# A nanobody against a Streptomyces tyrosine phosphatase

The starting design is a nanobody (VHH) that sits across surface loops of its target, the low molecular weight protein-tyrosine-phosphatase of Streptomyces coelicolor.

Target sequence: MTYRVCFVCTGNICRSPMAEAVFRARVEDAGLGHLVEADSAGTGGWHEGEGADPRTEAVLADHGYGLDHAARQFQQSWFSRLDLVVALDAGHLRALRRLAPTERDAAKVRLLRSYDPAVAGGDLDVPDPYYGGRDGFEECLEMVEAASTGLLAAVREQVEGRAA

Starting design: QVQLVESGGGLVQAGGSLRLSCAASGSISSINIMGWYRQAPGKQRELVAAIFRDGRLKYADSVKGRFTISRGNAKNTVYLQMNSLSVEDTAVYYCAAEVATRFPGTGRGKTDLYWGQGTQVTVSS

Modelled complex:
């Protein structure tokens, strides 16, 4: 049985595919690929079936990450199969918690940057780079990378506890 | 801030047609996508149709060929023409807009989804 993590932003073409790619790489590097699965989705359905934004693909490729992606809208029924739902900003958090059928499912929703200890007490949002330039996508990647270190540690603790 | 107001819902017999309209007000220059979602009883909202600022159109597979989204002469209004309606189209239809806010001098922004109040469409067999 694998630990399942889903990253969620609005359109599932910029921030959440980036977070998925980075986190998957960290899971693989840690030797946890058989225990942890990552995917992503959007709170909206505008881009259903589309690949990631070319700028997301470019930034990921430039930094050595791979991504194979088709955008999809997050479904209420997925809560039962997911262990952790990682929201990219407070708006995503609220939308996902409203969608959750139970308190247990709502508790699965956490902000990505809550896993970045350097941001303690600060702004936990990953800003949307979609309507900006390349610098916004690079900044998004930096935030995702910083948070993924703490996220991996938290997930490792969960999966290694289960295996015991 | 953006407000969305839908109209045009109602009762219709299977095979019939309805036309929904949605008017946006407020900070409408920030709207990048407008469109329609629907929510059938016991289901979550799903995309029906969208029109992007650049004129691109998108349709859910279940409505393709039957529904047409268009923009009015007042560019803050969108329409959904629904033809060949069936019982499976019964739902509350919501107008939705994606609004982007940019932070000057950075690559940062915020994208929010705004919703109308919904309009009931009921298709009788």
């Amino acid at each position: 049985m694998t630990y399942r993590v889903c990253f969620v932003c609005t359109g599932n073409i910029c921030r959440s595919p980036m977070a998925e790619a980075v986190f998957r790489a960290r899971v693989e590097d840690a030797g946890l690929g058989h225990l942890v699965e990552a995917d992503s989705a959007g709170t909206g359905g505008w881009h259903e079936g589309e690949g990631a934004d070319p700028r997301t693909e470019a930034v990921l490729a430039d930094h050595g990450y791979g991504l194979d992606h088709a955008a999809r809208q997050f479904q209420q029924s997925w809560f039962s199969r997911l262990d952790l739902v990682v929201a990219l900003d407070a708006g995503h958090l609220r939308a996902l918690r409203r969608l959750a059928p139970t308190e247990r499912d709502a508790a699965k929703v956490r902000l990505l940057r809550s896993y970045d200890p350097a941001v303690a007490g600060g702004d936990l949002d990953v800003p949307d780079p979609y309507y900006g330039g390349r610098d916004g996508f690079e900044e998004c990647l930096e935030m995702v990378e910083a948070a993924s270190t703490g996220l991996l540690a938290a997930v490792r603790e969960q999966v290694e506890g289960r295996a015991a | 801030q953006v407000q969305l107001v839908e109209s045009g819902g109602g009762l219709v017999q299977a095979g019939g047609s309805l036309r929904l309209s949605c008017a946006a007000s407020g900070s409408i220059s920030s709207i990048n996508i407008m469109g329609w979602y629907r929510q059938a009883p016991g289901k979550q909202r799903e995309l029906v149709a969208a029109i992007f600022r650049d004129g691109r159109l998108k349709y859910a597979d279940s409505v393709k060929g039957r529904f047409t989204i268009s923009r009015g002469n007042a560019k803050n209004t969108v329409y959904l023409q629904m033809n060949s309606l069936s019982v499976e189209d019964t739902a509350v239809y919501y107008c939705a807009a994606e609004v982007a806010t940019r932070f000057p001098g950075t690559g940062r922004g915020k994208t929010d989804l705004y919703w109308g109040q919904g309009t009931q469409v009921t298709v009788s067999s």

Numbering is sequential along each chain and follows no antibody scheme. Binder residues I33, Y37, L47, A50, A96, E98 and L113 gather around the target's W46. The binder's N32, A100 and R102 meet target Y131, while CDR3 continues along target P127 and D128 to E139. In the framework, Q44 and R45 hydrogen-bond to the target stretch from Q73 to Q76.

All structures and binding effects here are computed, not measured, and may be mistaken. Each step edits the template, meaning the best design so far.

## Around target W46 and Y131

Step 1. What does I33L/G107Y/L113Y do in CDR1 and CDR3?

Result: Predicted binding is much weaker. In the template, I33 and L113 rest against target W46, and G107 skims the target near P129 and G136. The variant cannot be placed reliably. Crowding by the larger side chains is plausible, but no single edit can be blamed.

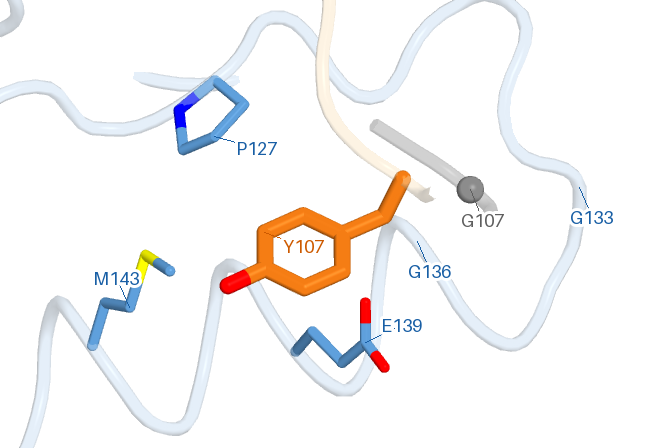
G107Y with target P127, G136 and E139; in close-ups the old side chain is gray, the new one orange and target residues blue. These views use one predicted model apiece and draw its polar contacts as dashes; the text counts only contacts that most of the models share.

Step 2. How does A50Y/R56N/T111H fare, spanning CDR2 and CDR3?

Result: It gives far weaker predicted binding. Beforehand, A50 lies against target W46, R56 grazes target E50, and T111 hydrogen-bonds to target D128. Rings may not fit where the small side chains sit, though there is no dependable model of the new complex to check.

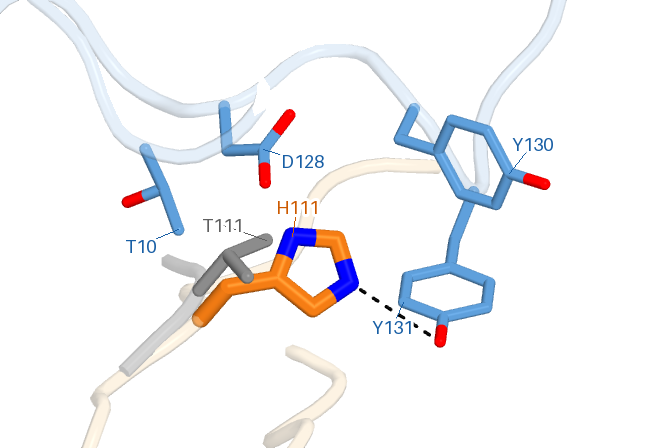
T111H with target T10, D128, Y130 and Y131.

Step 3. What follows from R102I/T111N in CDR3?

Result: Predicted binding is again much weaker, and the binder's placement is uncertain. The template's R102 lies along target Y131 and hydrogen-bonds to its backbone, a bond isoleucine's side chain cannot make. Asparagine at 111 could also upset the bond to target D128.

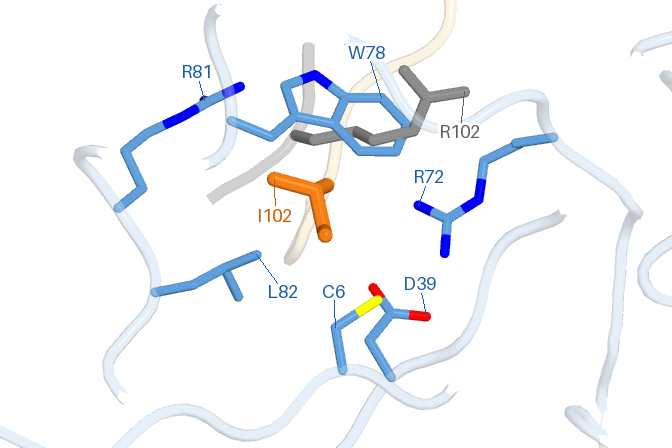
R102I, with the old binder laid onto the new pose, near target D39, R72, W78 and R81.

Step 4. What about R108A/L113D, also in CDR3?

Result: Predicted binding is about the same, so the template stays. A108 gives up the salt bridge to target E139 and the contact with target P127. D113 trades nonpolar contact with target W46 for a hydrogen bond, while binder E98 loses its own bond to that ring. The edits may each be mild, or they may offset one another.

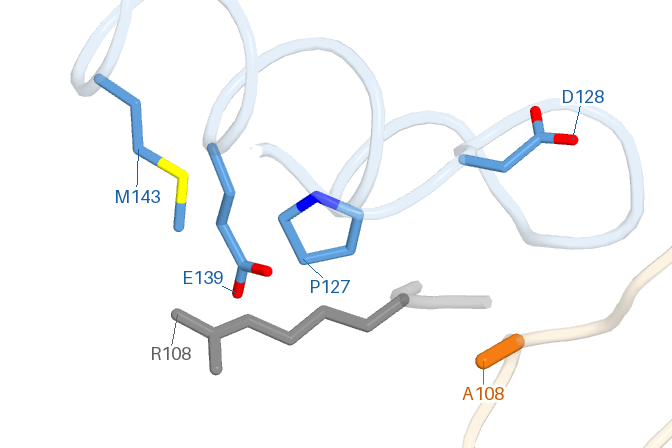
R108A with target P127, D128, E139 and M143.

Step 5. How does the design respond to I33N/R102F in CDR1 and CDR3?

Result: There is little change in predicted binding, and neither edit is kept. N33 still touches target W46, and F102 stays against target Y131 without arginine's hydrogen bond. That bond therefore looks dispensable, and its loss alone is unlikely to explain step 3.

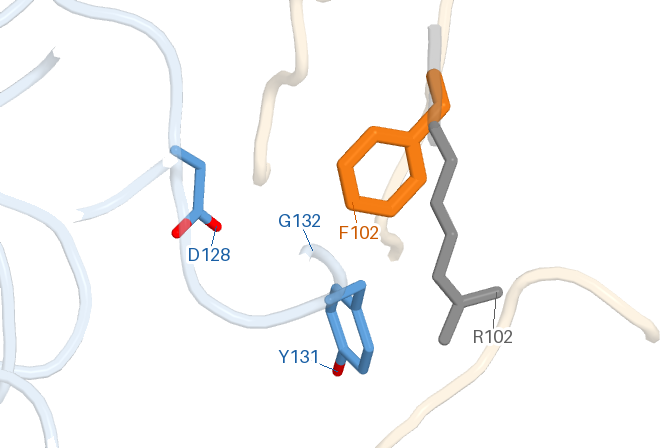
R102F with target D128, Y131 and G132.

Step 6. What happens when T111S removes a methyl group from CDR3?

Result: Predicted binding holds level, and the template keeps threonine. Serine preserves both the hydrogen bond and the close contact with target D128, which suggests that the hydroxyl does the useful work.

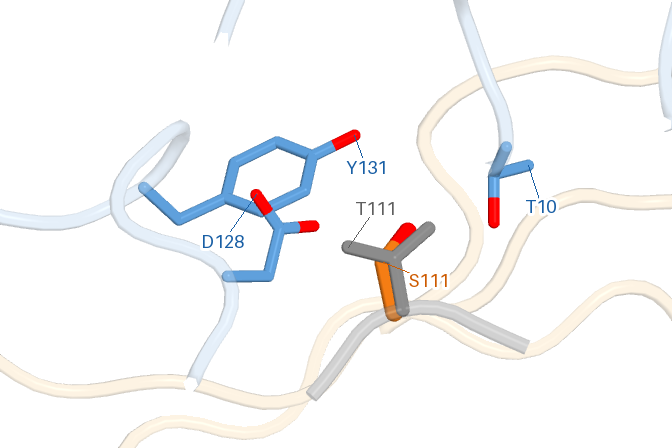
T111S with target T10, D128 and Y131.

Step 7. What does E98L do near the start of CDR3?

Result: This edit alone makes predicted binding much weaker. E98 hydrogen-bonds to both W46 and Y131 of the target, whose rings carry an NH and a hydroxyl. Leucine offers these groups no partner. That is the likely cause, although the variant yields no trustworthy structure.

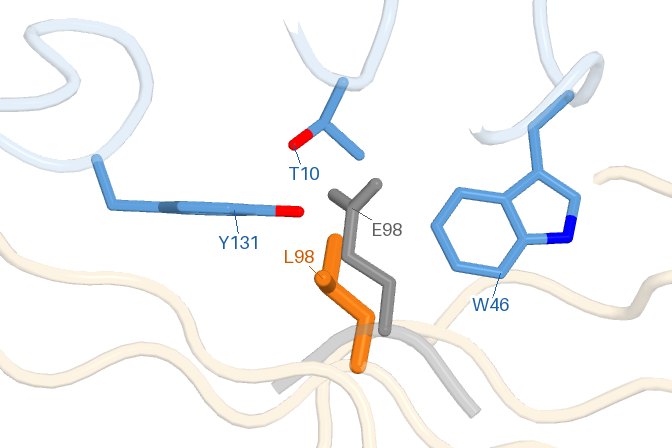
E98L with target T10, W46 and Y131.

## CDR1 and the middle of CDR3

Step 8. How does N32Q/R108L fare, with an edit in each of these loops?

Result: Predicted binding is much stronger, and this design becomes the template. Q32 stays against target Y131 but loses asparagine's hydrogen bond. L108 gives up the salt bridge and spreads over target P127, P129, G136 and E139, while binder F103 also reaches P127. Proline rings offer a nonpolar surface that should suit leucine, though this step cannot divide the credit.

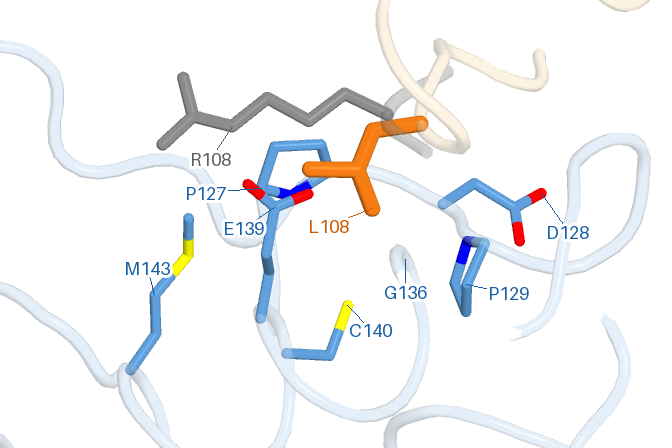
R108L with target P127, P129, G136, E139 and M143.

Step 9. What comes of I33V/G35W in CDR1?

Result: Much weaker binding is predicted, with no reliable placement. In the template, I33 presses against target W46 and G35 just reaches it. Tryptophan at 35 may fill space that the target's ring needs, but the valine edit is not tested separately.

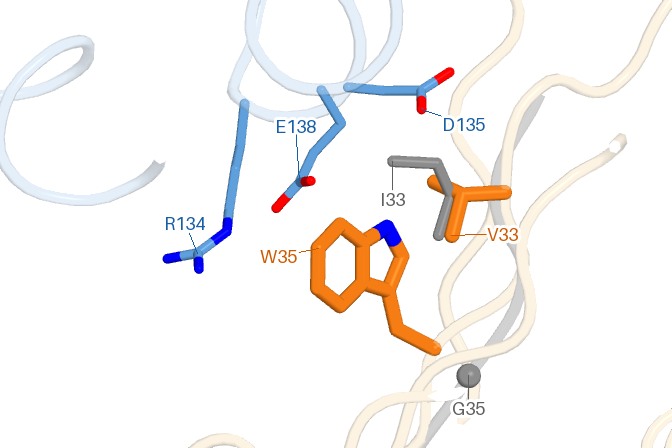
I33V/G35W, with the old binder laid onto the new pose, near target R134, D135 and E138.

Step 10. What is the effect of P104D in CDR3?

Result: Predicted binding is slightly stronger, and D104 joins the template. Neither proline nor aspartate makes lasting contact with the target, so the contacts do not explain the gain.

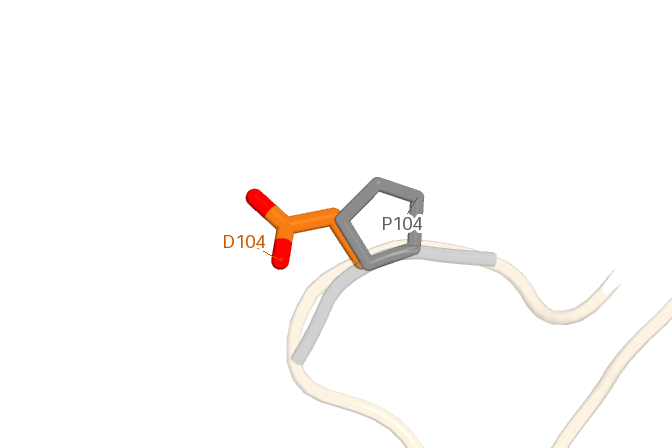
P104D, with no target residue close enough to be drawn.

Step 11. What does L108N, a polar swap of similar size, do?

Result: Predicted binding is weaker. N108 keeps contact with target P127 and hydrogen-bonds to target E139, but no longer covers P129 and G136 of that patch. Nonpolar coverage appears to be worth more here than the new bond.

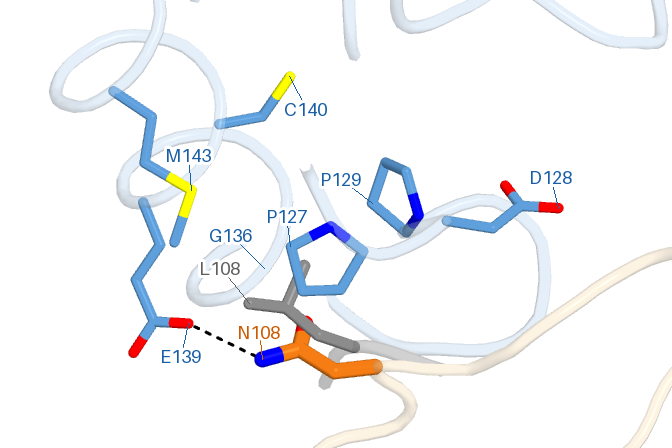
L108N with target P127, P129, G136 and E139.

## The CDRs along target W46 to E50 and D123 to E139

Step 12. How does K58R/E98V fare in CDR2 and CDR3?

Result: The pair makes predicted binding far weaker and leaves the complex poorly defined. The template's K58 hydrogen-bonds to the backbone of target E48 and forms a salt bridge with target E50. Arginine keeps that charge, whereas valine cannot supply E98's bonds to target W46 and Y131. Step 7 makes E98V the likelier cause, without clearing K58R.

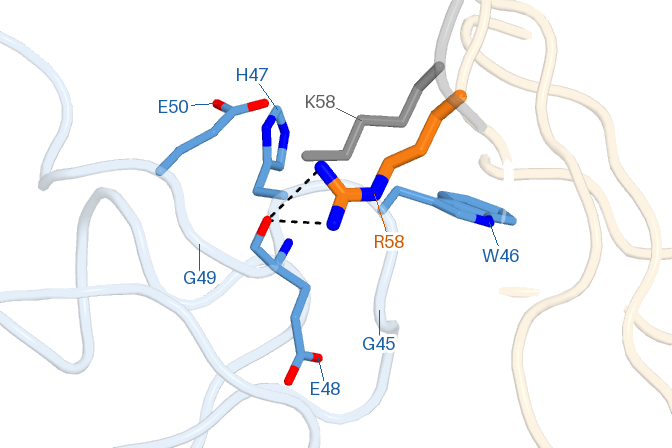
K58R with target W46, H47, E48 and E50.

Step 13. What follows from Q32R/G107N/L108A in CDR1 and CDR3?

Result: Predicted binding becomes much weaker. R32 still meets target Y131, but N107 loses glycine's light touch on the target, and A108 retains only target P127 from leucine's patch. The shrunken nonpolar contact probably contributes, and the other edits may add to it.

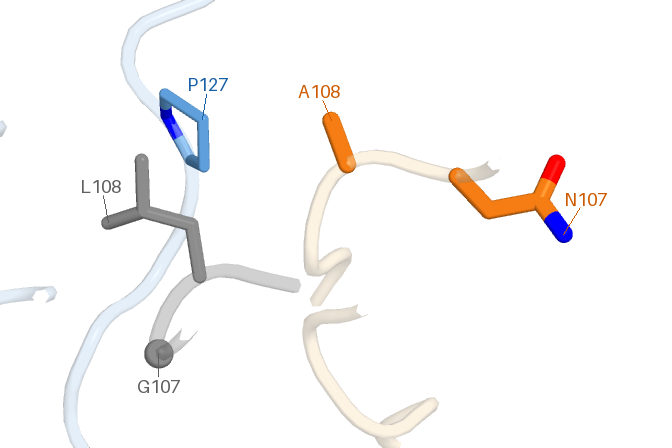
L108A/G107N, with the old binder laid onto the new pose, beside target P127.

Step 14. What about the consecutive CDR3 edits G107N/L108R/G109I?

Result: Weaker binding is predicted. N107 has no sustained target contact, and R108 regains the salt bridge to target E139 while leaving target P129 and G136. I109 keeps glycine's backbone hydrogen bond to target D128 and adds contact with target Y131, as binder R102 leaves that ring. Any benefit from I109 seems to be outweighed.

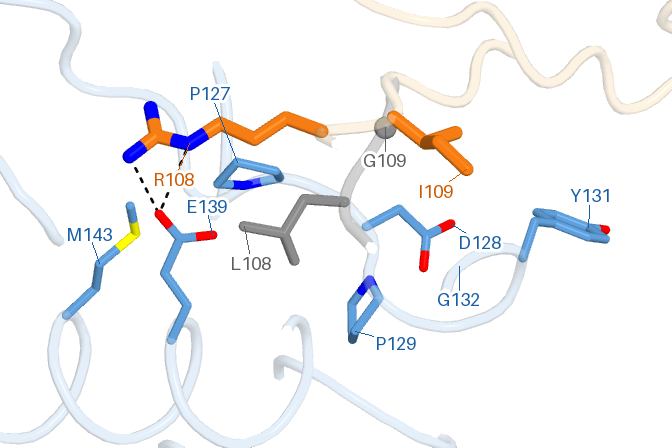
L108R/G109I with target P127, D128, P129, Y131 and E139.

Step 15. What does L108R do by itself?

Result: Predicted binding is weaker. Arginine again pairs with target E139 and touches target P127, but misses target P129 and G136, and some hydrogen bonds shift elsewhere. This isolates a preference for leucine and suggests that R108L supplies at least part of the gain in step 8. An exposed salt bridge can be worth little, because water already serves both charges well.

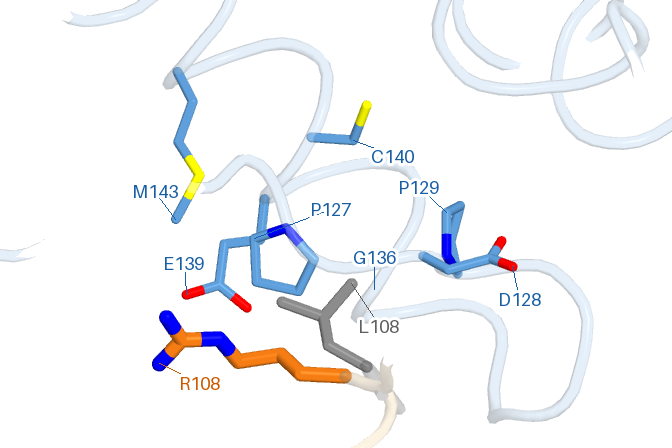
L108R with target P127, P129, G136 and E139.

Step 16. How does the design respond to F103Y/T106S/G109Y in CDR3?

Result: Predicted binding is stronger, and all three edits enter the template. Y103 stays on target P127 and adds a hydrogen bond to target D123. S106 brushes target G136 and E139, where threonine has no lasting contact. Y109 keeps the backbone bond to target D128 and lies against target Y131, which binder R102 leaves and binder E98 meets more closely. Both tyrosines are plausible contributors, but neither is tested alone.

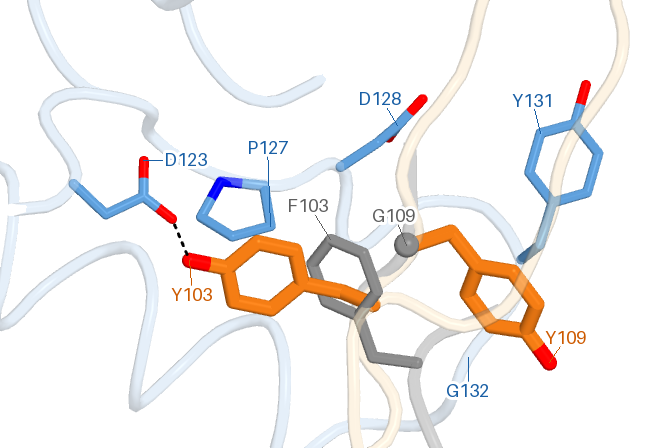
G109Y/F103Y with target D123, P127, D128 and Y131.

Step 17. What comes of Q32I/M34L in CDR1?

Result: Predicted binding is much weaker. I32 touches target Y131 as glutamine does, and L34 loses only a faint contact with target W46. Binder E98, however, loses its hydrogen bond and packing with target Y131. The cost may therefore be indirect, arising from how CDR1 positions its neighbours.

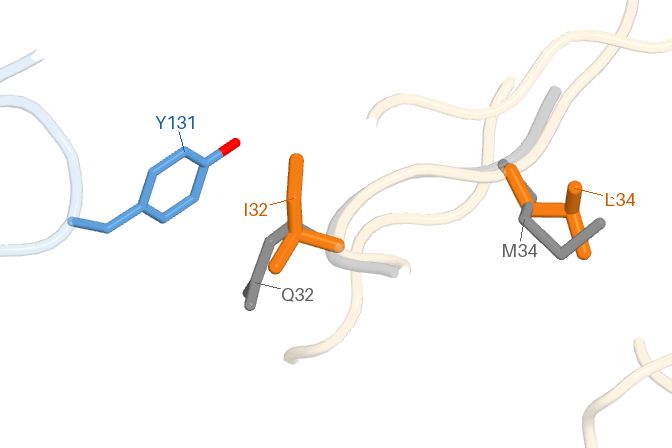
Q32I/M34L with target Y131.

Step 18. What is the effect of L108R/Y109G in CDR3?

Result: These edits leave predicted binding far weaker. R108 exchanges coverage of target P129 and G136 for the salt bridge with target E139. G109 keeps the backbone bond but has no side chain for target Y131, and binder Y103 loses its bond to target D123. The drop exceeds that of step 15, suggesting that Y109 matters, although the templates differ.

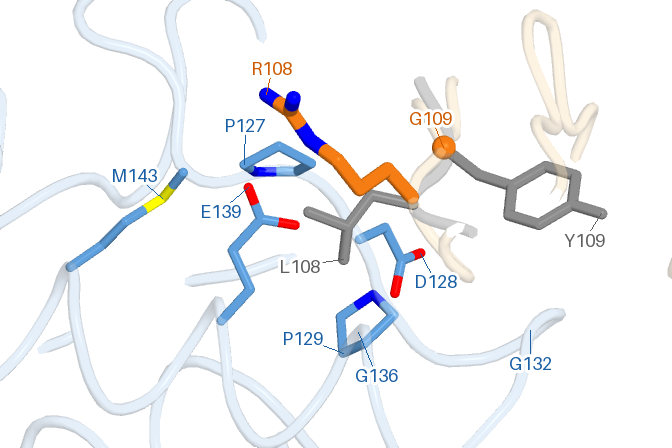
L108R/Y109G with target P127, D128, P129, G136 and E139.

Step 19. How does Q32L/Y103I/L108W fare in CDR1 and CDR3?

Result: Much weaker binding is predicted. W108 covers leucine's patch, reaches target D128 and hydrogen-bonds to target E139. I103, however, loses the bond to target D123 and scarcely reaches target P127. L32 stays on target Y131 while binder E98 and T111 lose contact with it. These losses may outweigh tryptophan's wider contact, whose own effect remains unknown.

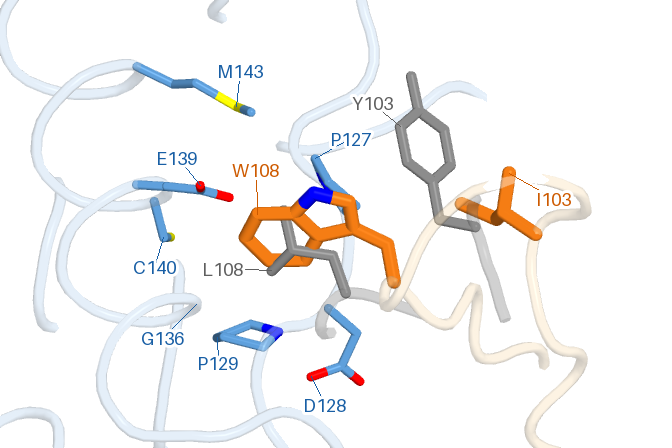
L108W/Y103I with target P127, D128, P129, G136 and E139.

## The whole interface

The best design is the template from step 16. It carries N32Q/F103Y/P104D/T106S/R108L/G109Y, its interface is modelled with confidence, and its predicted binding is much stronger than that of the start.

Final design: QVQLVESGGGLVQAGGSLRLSCAASGSISSIQIMGWYRQAPGKQRELVAAIFRDGRLKYADSVKGRFTISRGNAKNTVYLQMNSLSVEDTAVYYCAAEVATRYDGSGLYKTDLYWGQGTQVTVSS

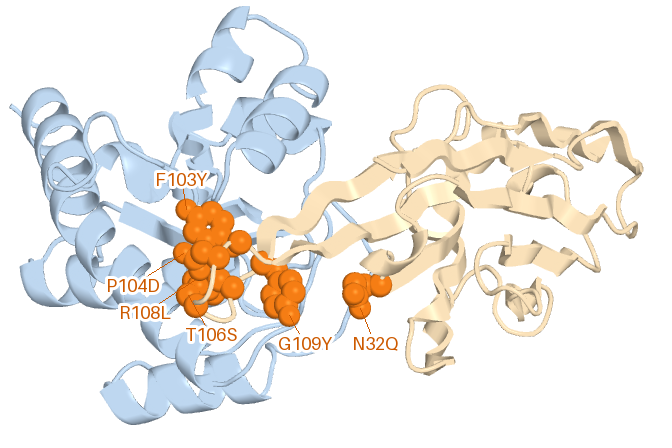
The whole final complex, with the target pale blue, the binder pale orange and side chains that differ from the start as orange spheres.

The predictions favor a binder that cradles target W46 in a largely nonpolar pocket and links it to target Y131 through glutamate at binder position 98. Both designs with a nonpolar residue at 98 fare poorly. So do those with large rings at binder positions 35, 50 or 113, though always alongside other edits.

Over target P127, P129 and G136, the predictions favor leucine at binder position 108 above arginine or asparagine, despite their polar bonds to target E139. They also favor the CDR3 combination with tyrosines at 103 and 109, facing target D123 and Y131 respectively. At binder position 111, a small hydroxyl side chain, threonine or serine, suits target D128.

Glutamine is the safer choice at binder position 32, since both designs with a branched nonpolar residue there lose E98's hold on target Y131. Overall, the predictions argue against crowding target W46, removing the polar partner it shares with target Y131, or trading nonpolar coverage of the target's prolines for a salt bridge.